# Nanobody design against a DUF6566 domain-containing protein from Candidatus Spechtbacteria

Target sequence: MSQQITYRGYKIETKVYQDKDTGKWVPRVAISALDEARNFEETPVTWEEEFDTQEEAENFALDGIEFYIDEKF

Starting nanobody, numbered sequentially rather than by an antibody scheme: EVQLVESGGGLVRAGGSLRLSCAASLRPSYLRFLEVGWFRQDPGKEREFVAAISWSDGTTSYPDSVKGRFTISKDNARNAVYLQMNNLKPEDTAVYYCAVFFPLFSDLGDLEYWGQGTQVTVSS

Computed backbone of the complex, before any changes:
């Protein structure tokens, strides 16, 4: 089950998946701008870390992208 | 904005030891996303990798030139990273920089932050 949130004018959708080889969950999100006038293409973001549960991977990815938005944008 | 402050540099005789510190101004909840590293640079040369630690699992890495002599460590309570340098050689003389990286796979671009540097001088 994916989550969709908004944060500081961005739409963030979780795209975590279970790695077939390790059985672990890979954190991943798609980020886009809420306002189409910003001309911000939907962009995938993933990390090297893997987790034992889907919830852990989703929480990691949401926290990670919020940190990135706070620092970069 | 992440700010990094290095300390602990100085003058030491060959064979001696120094401990460098790097304090980061950032939220503790962000530490788990970070890799922290030490780099050094002689005047007129490229910056050289010295040590790195992954905050989340404590994994460390070193080049052969310092392996067995230098140790990177972290202190969660102080948001700080340390570089213990033992058996120092004149070749270790350089400005040492702390750097923080937020590794991710994306077209958005990476985040990296650098300290101001601290001088280490090893005399014969």
């Amino acid at each position: 089950m994916s989550q969709q949130i908004t944060y500081r004018g961005y739409k963030i959708e979780t795209k975590v998946y279970q790695d077939k080889d390790t059985g672990k969950w890979v954190p991943r999100v798609a980020i886009s701008a809420l306002d189409e006038a910003r001309n911000f293409e939907e962009t995938p973001v993933t990390w090297e870390e893997e987790f034992d549960t889907q919830e852990e991977a989703e929480n990691f990815a949401l926290d990670g992208i919020e940190f990135y938005i706070d620092e970069k944008f | 904005e992440v700010q990094l402050v290095e300390s602990g540099g100085g003058l030491v005789r060959a064979g001696g030891s120094l401990r460098l510190s790097c304090a980061a101004s950032l939220r503790p909840s962000y530490l788990r996303f970070l890799e922290v590293g030490w780099f050094r640079q002689d005047p007129g040369k490229e910056r050289e990798f010295v040590a790195a630690i992954s905050w989340s699992d404590g994994t460390t890495s070193y080049p052969d030139s310092v392996k067995g002599r230098f140790t990177i460590s972290k202190d969660n309570a102080r948001n700080a990273v340390y570089l213990q340098m033992n058996n120092l050689k004149p070749e270790d003389t350089a400005v040492y920089y702390c750097a923080v990286f937020f590794p991710l796979f994306s077209d958005l671009g990476d985040l990296e932050y650098w300290g101001q540097g601290t001088q280490v001088t090893v005399s014969s």

All structures here are predicted, and every verdict on binding is computed from them rather than measured.

## Trial 1: positions 33 and 105

The binder takes methionine in place of Phe33 in CDR1 and asparagine in place of Phe105 in CDR3. Judged against the parent (the best design so far), this variant's predicted hold on the target is looser.

Phe33 lies on the target helix at Phe60, Asp63 and Gly64. Phe105 rests against target Thr46, Trp47 and Glu48 and pairs its backbone with Thr46. The variant has no reliable pose. Losing ring packing may be the cause, but the swaps cannot be separated, and neither is kept.

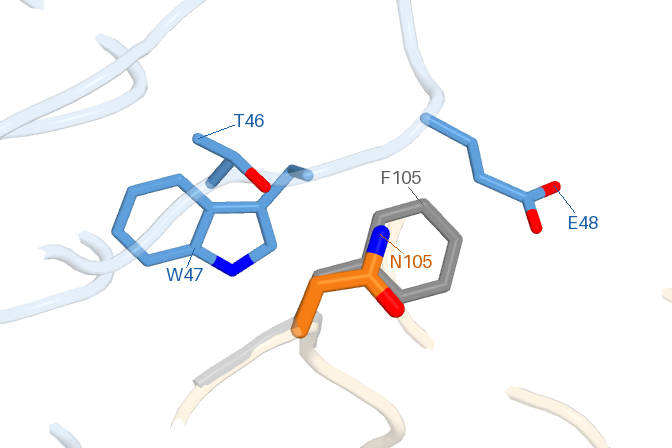
Asparagine in place of Phe105 beside target Thr46, Trp47 and Glu48, with the old side chain gray, the new one orange and target residues blue. Throughout, dashed lines are the polar contacts of just the one model drawn; the text goes by what most predictions agree on, which may be fewer bonds.

## Trial 2: positions 56 and 109

With arginine in place of Ser56 in CDR2 and glutamate in place of Gly109 in CDR3, predicted binding improves.

Ser56 only grazes target Glu49, whereas arginine lies against it and forms a salt bridge. Glu109 keeps glycine's backbone hydrogen bond to target Tyr68 and adds packing and a salt bridge with target Lys72. Binder Leu108 loses its backbone bond to Tyr68. Each new charge meets an opposite one, so either or both could explain the gain. This variant becomes the parent.

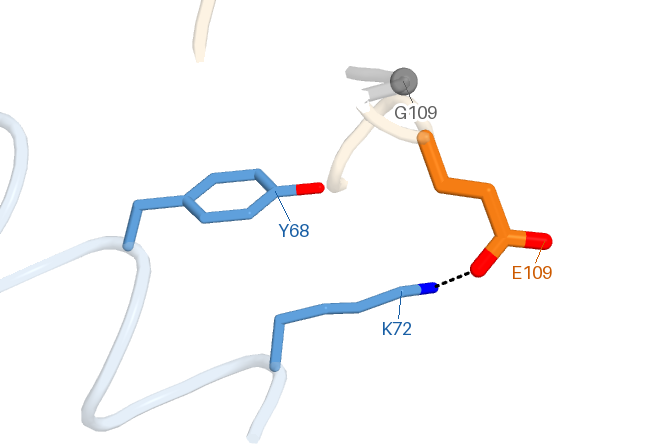
Glutamate in place of Gly109, with target Tyr68 and Lys72.

## Trial 3: positions 35 and 54

Alanine in place of Glu35 in CDR1 and arginine in place of Ser54 in CDR2 are expected to make binding neither stronger nor weaker.

Position 35 has no lasting target contact before or after. Arg54 reaches further than serine and forms a salt bridge with target Glu48, while binder Tyr30 loses its hydrogen bond to target Asp70. The gain and loss may cancel. The parent stays.

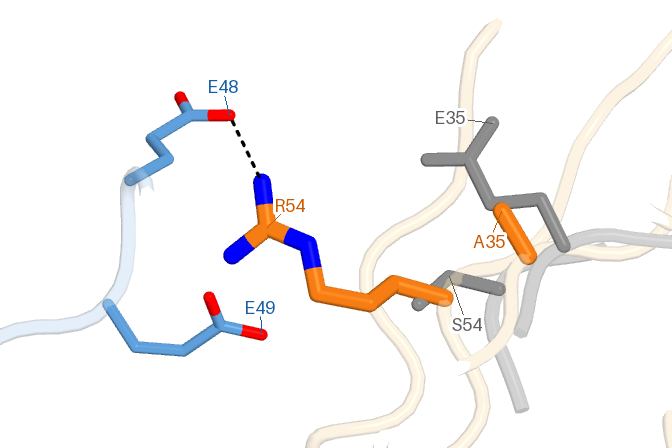
Arginine in place of Ser54 and alanine in place of Glu35, with target Glu48 and Glu49.

## Trial 4: positions 33 and 102

With glycine in place of Phe33 and tryptophan in place of Phe102 in CDR3, the binder is predicted to underperform the parent by a wide margin.

Both phenylalanines cover the target helix around Gly64 and Phe67, and Phe102 also meets target Trp47 and Tyr68. The variant cannot be placed with confidence. A glycine in a helix leaves room for a ring to lie close, so removing one ring may leave a gap and enlarging the other may crowd the site. Both swaps are dropped.

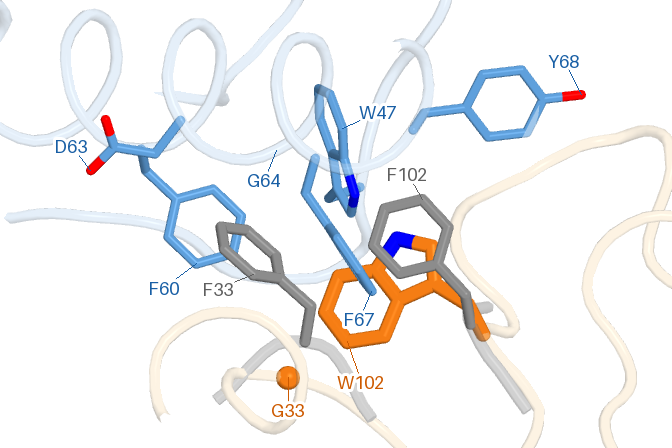
Tryptophan in place of Phe102 and glycine in place of Phe33, overlaid on the parent's pose, with target Trp47, Phe60, Asp63, Gly64, Phe67 and Tyr68.

## Trial 5: positions 105, 106 and 110

CDR3 takes histidine in place of Phe105, valine in place of Ser106 and tryptophan in place of Asp110. The predicted effect on binding is strongly negative.

In the parent, Phe105 and Ser106 run along a target strand, with Ser106 touching Val45 and hydrogen bonding to the backbone of Pro44. Asp110 has no stable contact. No dependable pose emerges for the variant. Valine lacks serine's hydroxyl and may disturb the strand contact, though any of these swaps could be responsible. None is kept.

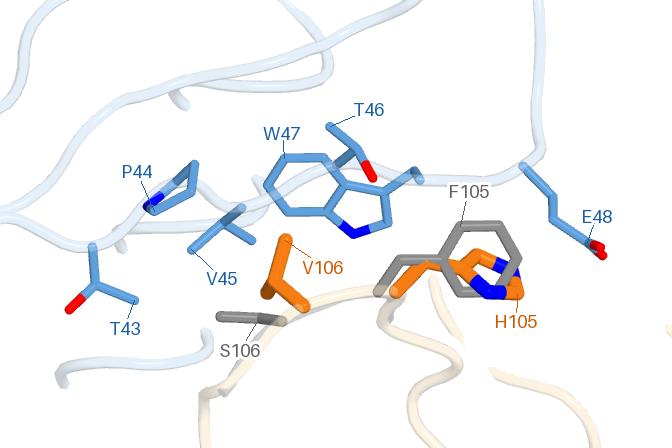
Histidine in place of Phe105 and valine in place of Ser106, with target Thr43 through Glu48.

## Trial 6: positions 34, 54 and 107

After phenylalanine in place of Leu34 in CDR1, arginine in place of Ser54 and serine in place of Asp107 in CDR3, modelled binding is on par with the parent's.

Phe34 sits on target Phe67 as leucine does, and position 107 still only brushes target Thr43. This time Arg54 merely skims target Glu48 and Glu49. Binder Leu26 gains contact with Phe67, and Arg56 with target Phe51 and the Glu50 backbone. However, Tyr30 loses its bond to target Asp70, and Phe105 leaves target Trp47. These shifts seem to balance, and the parent stays.

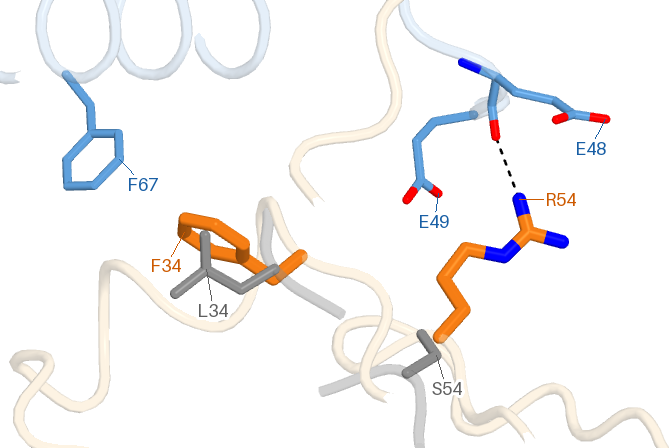
Phenylalanine in place of Leu34 and arginine in place of Ser54, with target Glu48, Glu49 and Phe67.

## Trial 7: positions 30, 33 and 108

The swaps are glycine in place of Tyr30 and tryptophan in place of Phe33 in CDR1, plus methionine in place of Leu108 in CDR3. Compared with the parent's, the variant's predicted hold is far looser.

Tyr30 and Phe33 both lean on target Phe67, and Leu108 nestles among target Thr43, Val45 and Tyr68. The variant's position on the target is uncertain, so its contacts cannot be read. Methionine, glycine and now tryptophan at 33 all accompany such uncertainty. This suggests a close fit for phenylalanine, although other swaps are present each time. The variant is discarded.

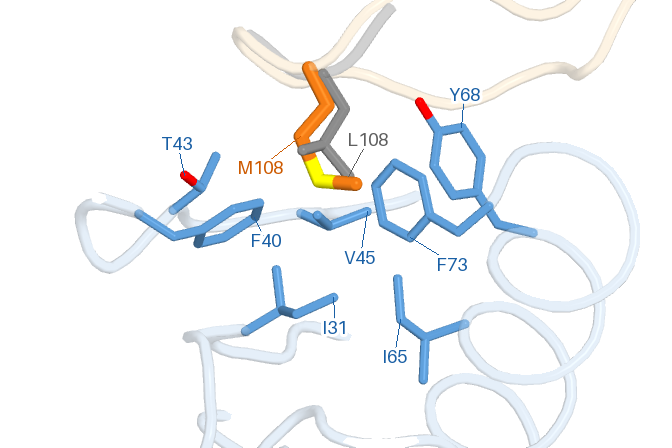
Methionine in place of Leu108, with target residues including Thr43, Val45 and Tyr68.

## Trial 8: positions 29, 30 and 54

With glutamate in place of Ser29 in CDR1, histidine in place of Tyr30 and arginine in place of Ser54, computed binding improves.

Position 29 makes no consistent contact either way. His30 keeps a ring on target Phe67 but gives up tyrosine's bond to target Asp70, and Arg54 forms a salt bridge with target Glu48. Trial 3 makes the same trade without a gain, so the contacts do not fully explain this result. All three swaps pass into the new parent.

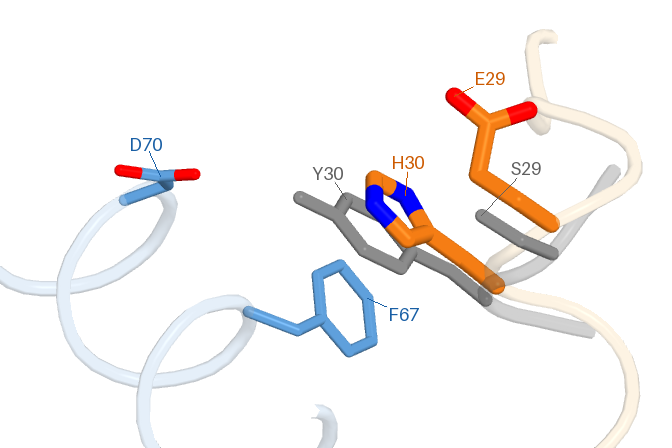
Histidine in place of Tyr30 and glutamate in place of Ser29, with target Phe67 and Asp70.

## Trial 9: positions 105 and 110

There is reason to expect that serine in place of Phe105, with glycine in place of Asp110, makes binding weaker.

Ser105 preserves the backbone pairing with target Thr46 but loses the ring's packing on Thr46, Trp47 and Glu48. Position 110 hardly reaches target Lys72 in either form. Binder Leu104 comes off target Tyr68, Arg56 gains target Phe51, and Asp57 in CDR2 ends up near the like charge of target Glu49. Lost packing and repulsion may both contribute. The parent is unchanged.

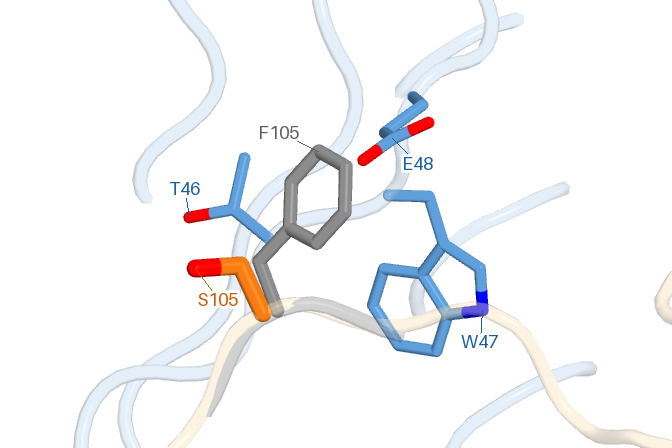
Serine in place of Phe105, with target Thr46, Trp47 and Glu48.

## Trial 10: positions 104 and 113

With tyrosine in place of Leu104 and arginine in place of Tyr113, both in CDR3, the binder is predicted to underperform the parent.

Tyr104 meets the same target residues as leucine: Val45, Trp47 and Tyr68. Neighbouring binder Phe102 loses Trp47, perhaps displaced by the larger ring. Tyr113 hydrogen bonds to target Glu71, whereas arginine bonds to that residue's backbone and forms no salt bridge. Binder Val2 also gains contact with Glu71, apparently too little to compensate. Neither swap is kept.

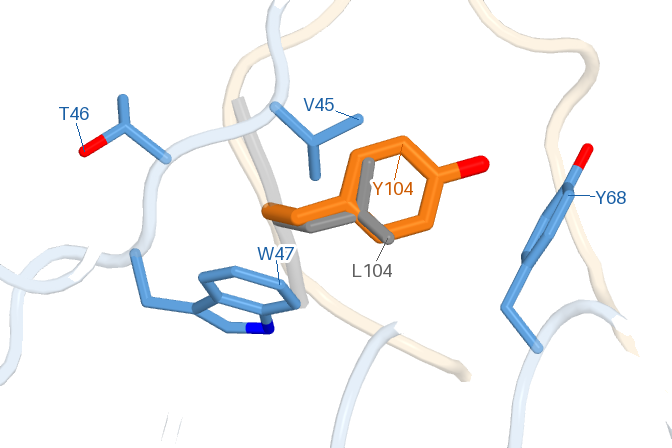
Tyrosine in place of Leu104, with target Val45, Thr46, Trp47 and Tyr68.

## Trial 11: positions 105, 107 and 110

This trial combines serine in place of Phe105, serine in place of Asp107 and glycine in place of Asp110. The computed effect on binding is negative.

Ser105 again retains only its backbone bond to target Thr46, while positions 107 and 110 remain at the fringe. Binder Arg54 moves its salt bridge from target Glu48 to Glu49 and bonds to the Glu48 backbone. Arg56 gains target Phe51, but Leu34 loses target Phe67. Adding Ser107 does not rescue the pair from trial 9, and the parent stays.

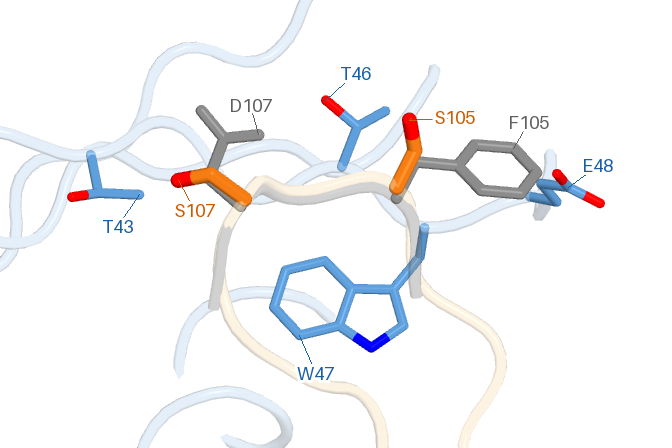
Serines in place of Phe105 and Asp107, with target Thr43, Thr46, Trp47 and Glu48.

## Trial 12: positions 30 and 107

After leucine in place of His30 and histidine in place of Asp107, predicted binding is worse than the parent's.

Leu30 still touches target Phe67, but binder Phe33 and Leu34 both lose that ring. His107 brushes target Thr43 and gives up aspartate's faint contact with Pro44. Thinner CDR1 coverage of Phe67 is a plausible cause, though it cannot be pinned on either swap. Both are dropped.

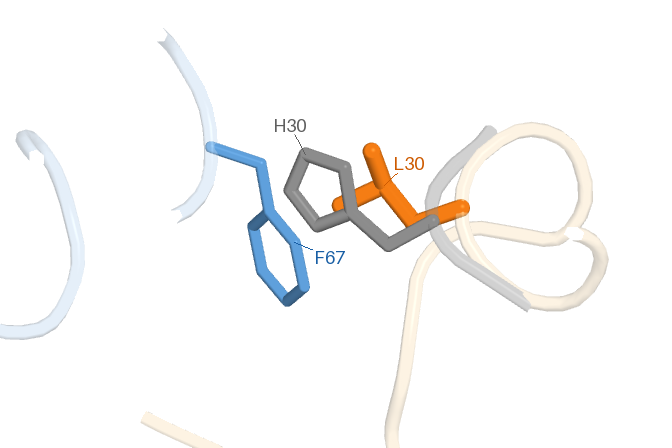
Leucine in place of His30, with target Phe67.

## Trial 13: positions 30 and 104

The binder takes glutamate in place of His30 and threonine in place of Leu104. Judged against the parent, its predicted hold is neither firmer nor looser.

Glu30 stays on target Phe67 but brings a negative charge near target Glu71. The shorter Thr104 keeps target Val45 and Trp47 and loses Tyr68, and binder Ser106 loses its bond to target Pro44. New packing of Arg56 on target Phe51 and Phe60 may offset these costs. The parent stays.

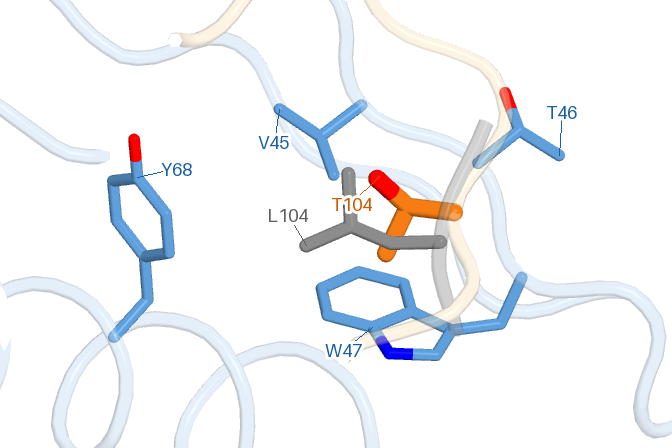
Threonine in place of Leu104, with target Val45, Thr46, Trp47 and Tyr68.

## Trial 14: positions 30 and 105

With threonine in place of His30 and serine in place of Phe105, modelled binding worsens.

Thr30 remains against target Phe67, but binder Leu34 slips off it. Ser105 keeps the backbone bond to target Thr46 without phenylalanine's packing. Arg56 picks up target Phe51, which seems not to make up for reduced packing in both CDR1 and CDR3. Neither swap goes forward.

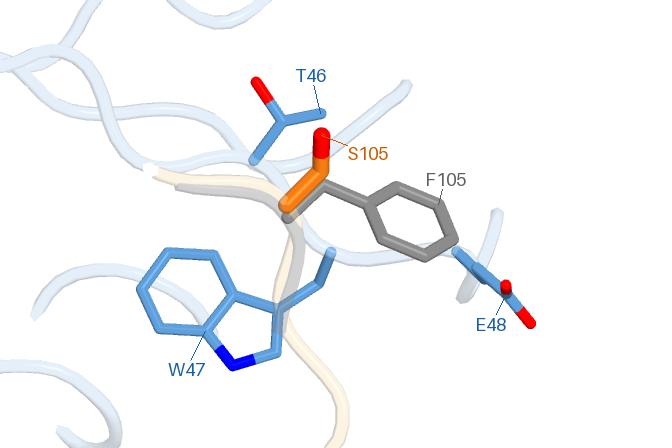
Serine in place of Phe105, with target Thr46, Trp47 and Glu48.

## Trial 15: positions 102, 105 and 110

Isoleucine in place of Phe102, serine in place of Phe105 and glycine in place of Asp110 are together expected to make binding weaker.

Phe102 spans target Trp47, Gly64, Phe67 and Tyr68, while the smaller isoleucine reaches only Phe67. Ser105 holds just its backbone bond, Gly110 drifts from target Lys72, and binder Leu26 gains Phe67. The other two swaps already fare worse in trial 9, so isoleucine's own cost is unclear. The parent stays.

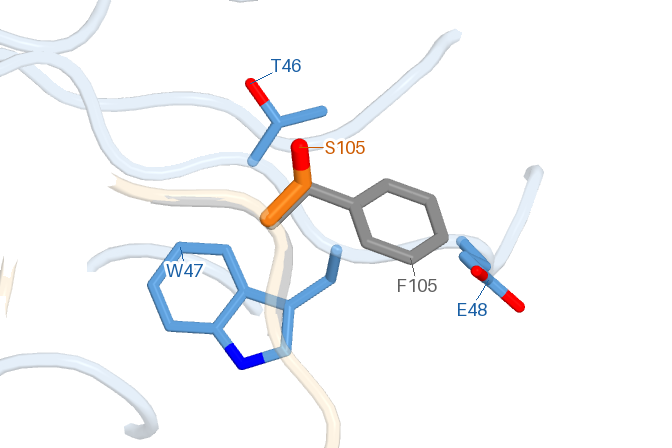
Serine in place of Phe105, with target Thr46, Trp47 and Glu48.

## Trial 16: positions 57 and 105

With threonine in place of Asp57 in CDR2 and serine in place of Phe105, the binder is predicted to outperform the parent.

Asp57 has no steady contact, and Thr57 lightly touches target Glu49. Binder Arg54 adds packing and a salt bridge with Glu49, plus a hydrogen bond to the target Glu48 backbone. Arg56 loses its packing on Glu49, and Phe102 loses target Trp47 and Gly64. Ser105 again keeps only the backbone pairing with target Thr46.

Every earlier variant with Ser105 fares worse, which points toward Thr57, though it is never tried alone. Removing a negative charge beside the target's acidic loop plausibly eases repulsion and helps the arginines engage. Both swaps enter the new parent.

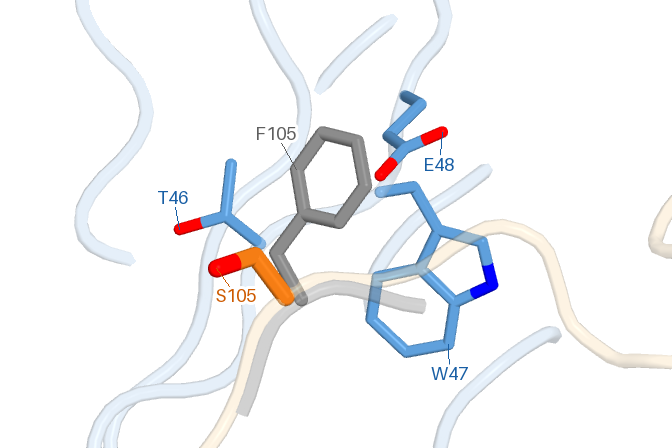
Serine in place of Phe105, with target Thr46, Trp47 and Glu48.

## Trial 17: positions 34, 36 and 107

The swaps are phenylalanine in place of Leu34 and methionine in place of Val36 in CDR1, with serine in place of Asp107. Their predicted effect on binding is negative.

Phe34 keeps leucine's contact with target Phe67, position 36 stays off the target, and Ser107 only grazes target Thr43. Binder Phe102 regains target Trp47 and Gly64, and Leu111 gains Phe67, so the contacts do not explain the decline. Phe34 and Ser107 also appear in the neutral trial 6, on a different parent, which casts some suspicion on Met36. None is kept.

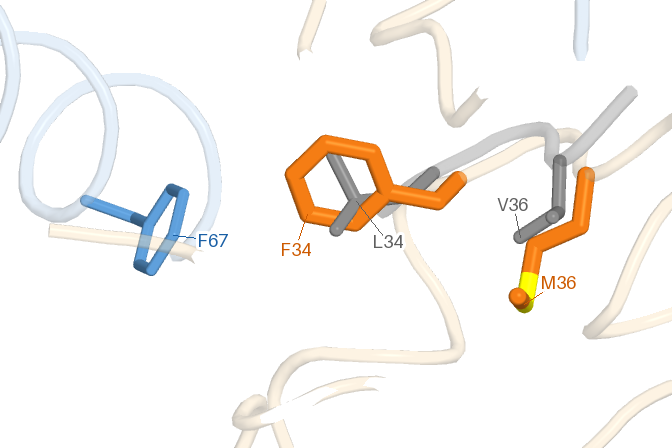
Phenylalanine in place of Leu34 and methionine in place of Val36, with target Phe67.

## The final design

The best design overall comes from trial 16: EVQLVESGGGLVRAGGSLRLSCAASLRPEHLRFLEVGWFRQDPGKEREFVAAIRWRTGTTSYPDSVKGRFTISKDNARNAVYLQMNNLKPEDTAVYYCAVFFPLSSDLEDLEYWGQGTQVTVSS

It carries Glu29, His30, Arg54, Arg56, Thr57, Ser105 and Glu109. Its interface is modelled with confidence, and its predicted binding is far better than the starting design's.

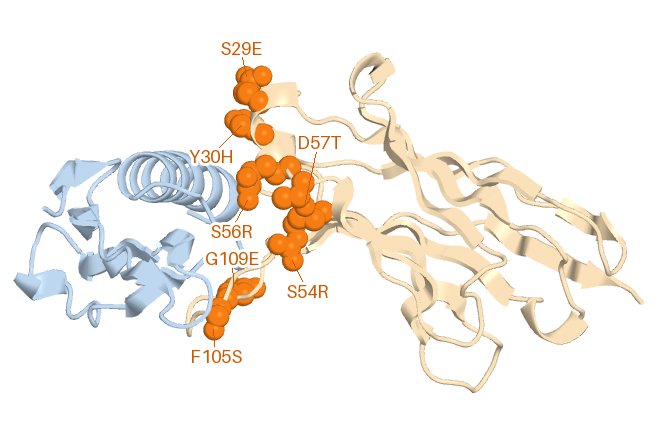
The whole final complex, with the target pale blue, the binder pale orange and side chains that differ from the start as orange spheres.

## What this target wants

On the target helix, the predictions favor hydrophobic cover from Phe60 to Tyr68, supplied by binder Phe33, Leu34 and Phe102, with His30 beside them. Charged and polar partners flank this patch: binder Arg32 for target Asp63, Glu109 for Lys72, and Tyr113 for Glu71, which Leu111 also touches.

Along the target strand, they favor backbone pairing from binder Pro103 and Ser105 to target Glu48 and Thr46, with Ser106 bonding to Pro44. Binder Leu104 and Leu108 cover target Val45 and its neighbours. Position 105 can do without a ring, though serine features in a gain only alongside Thr57.

At the target's acidic loop, Glu48 to Glu50, they favor arginines at binder positions 54 and 56 and an uncharged residue at 57.

Changes to avoid, each seen only in combination, are replacing Phe33, resizing Phe102, enlarging Leu104 and loosening CDR1 from target Phe67. Swaps at the fringe positions 107 and 110 bring no predicted benefit.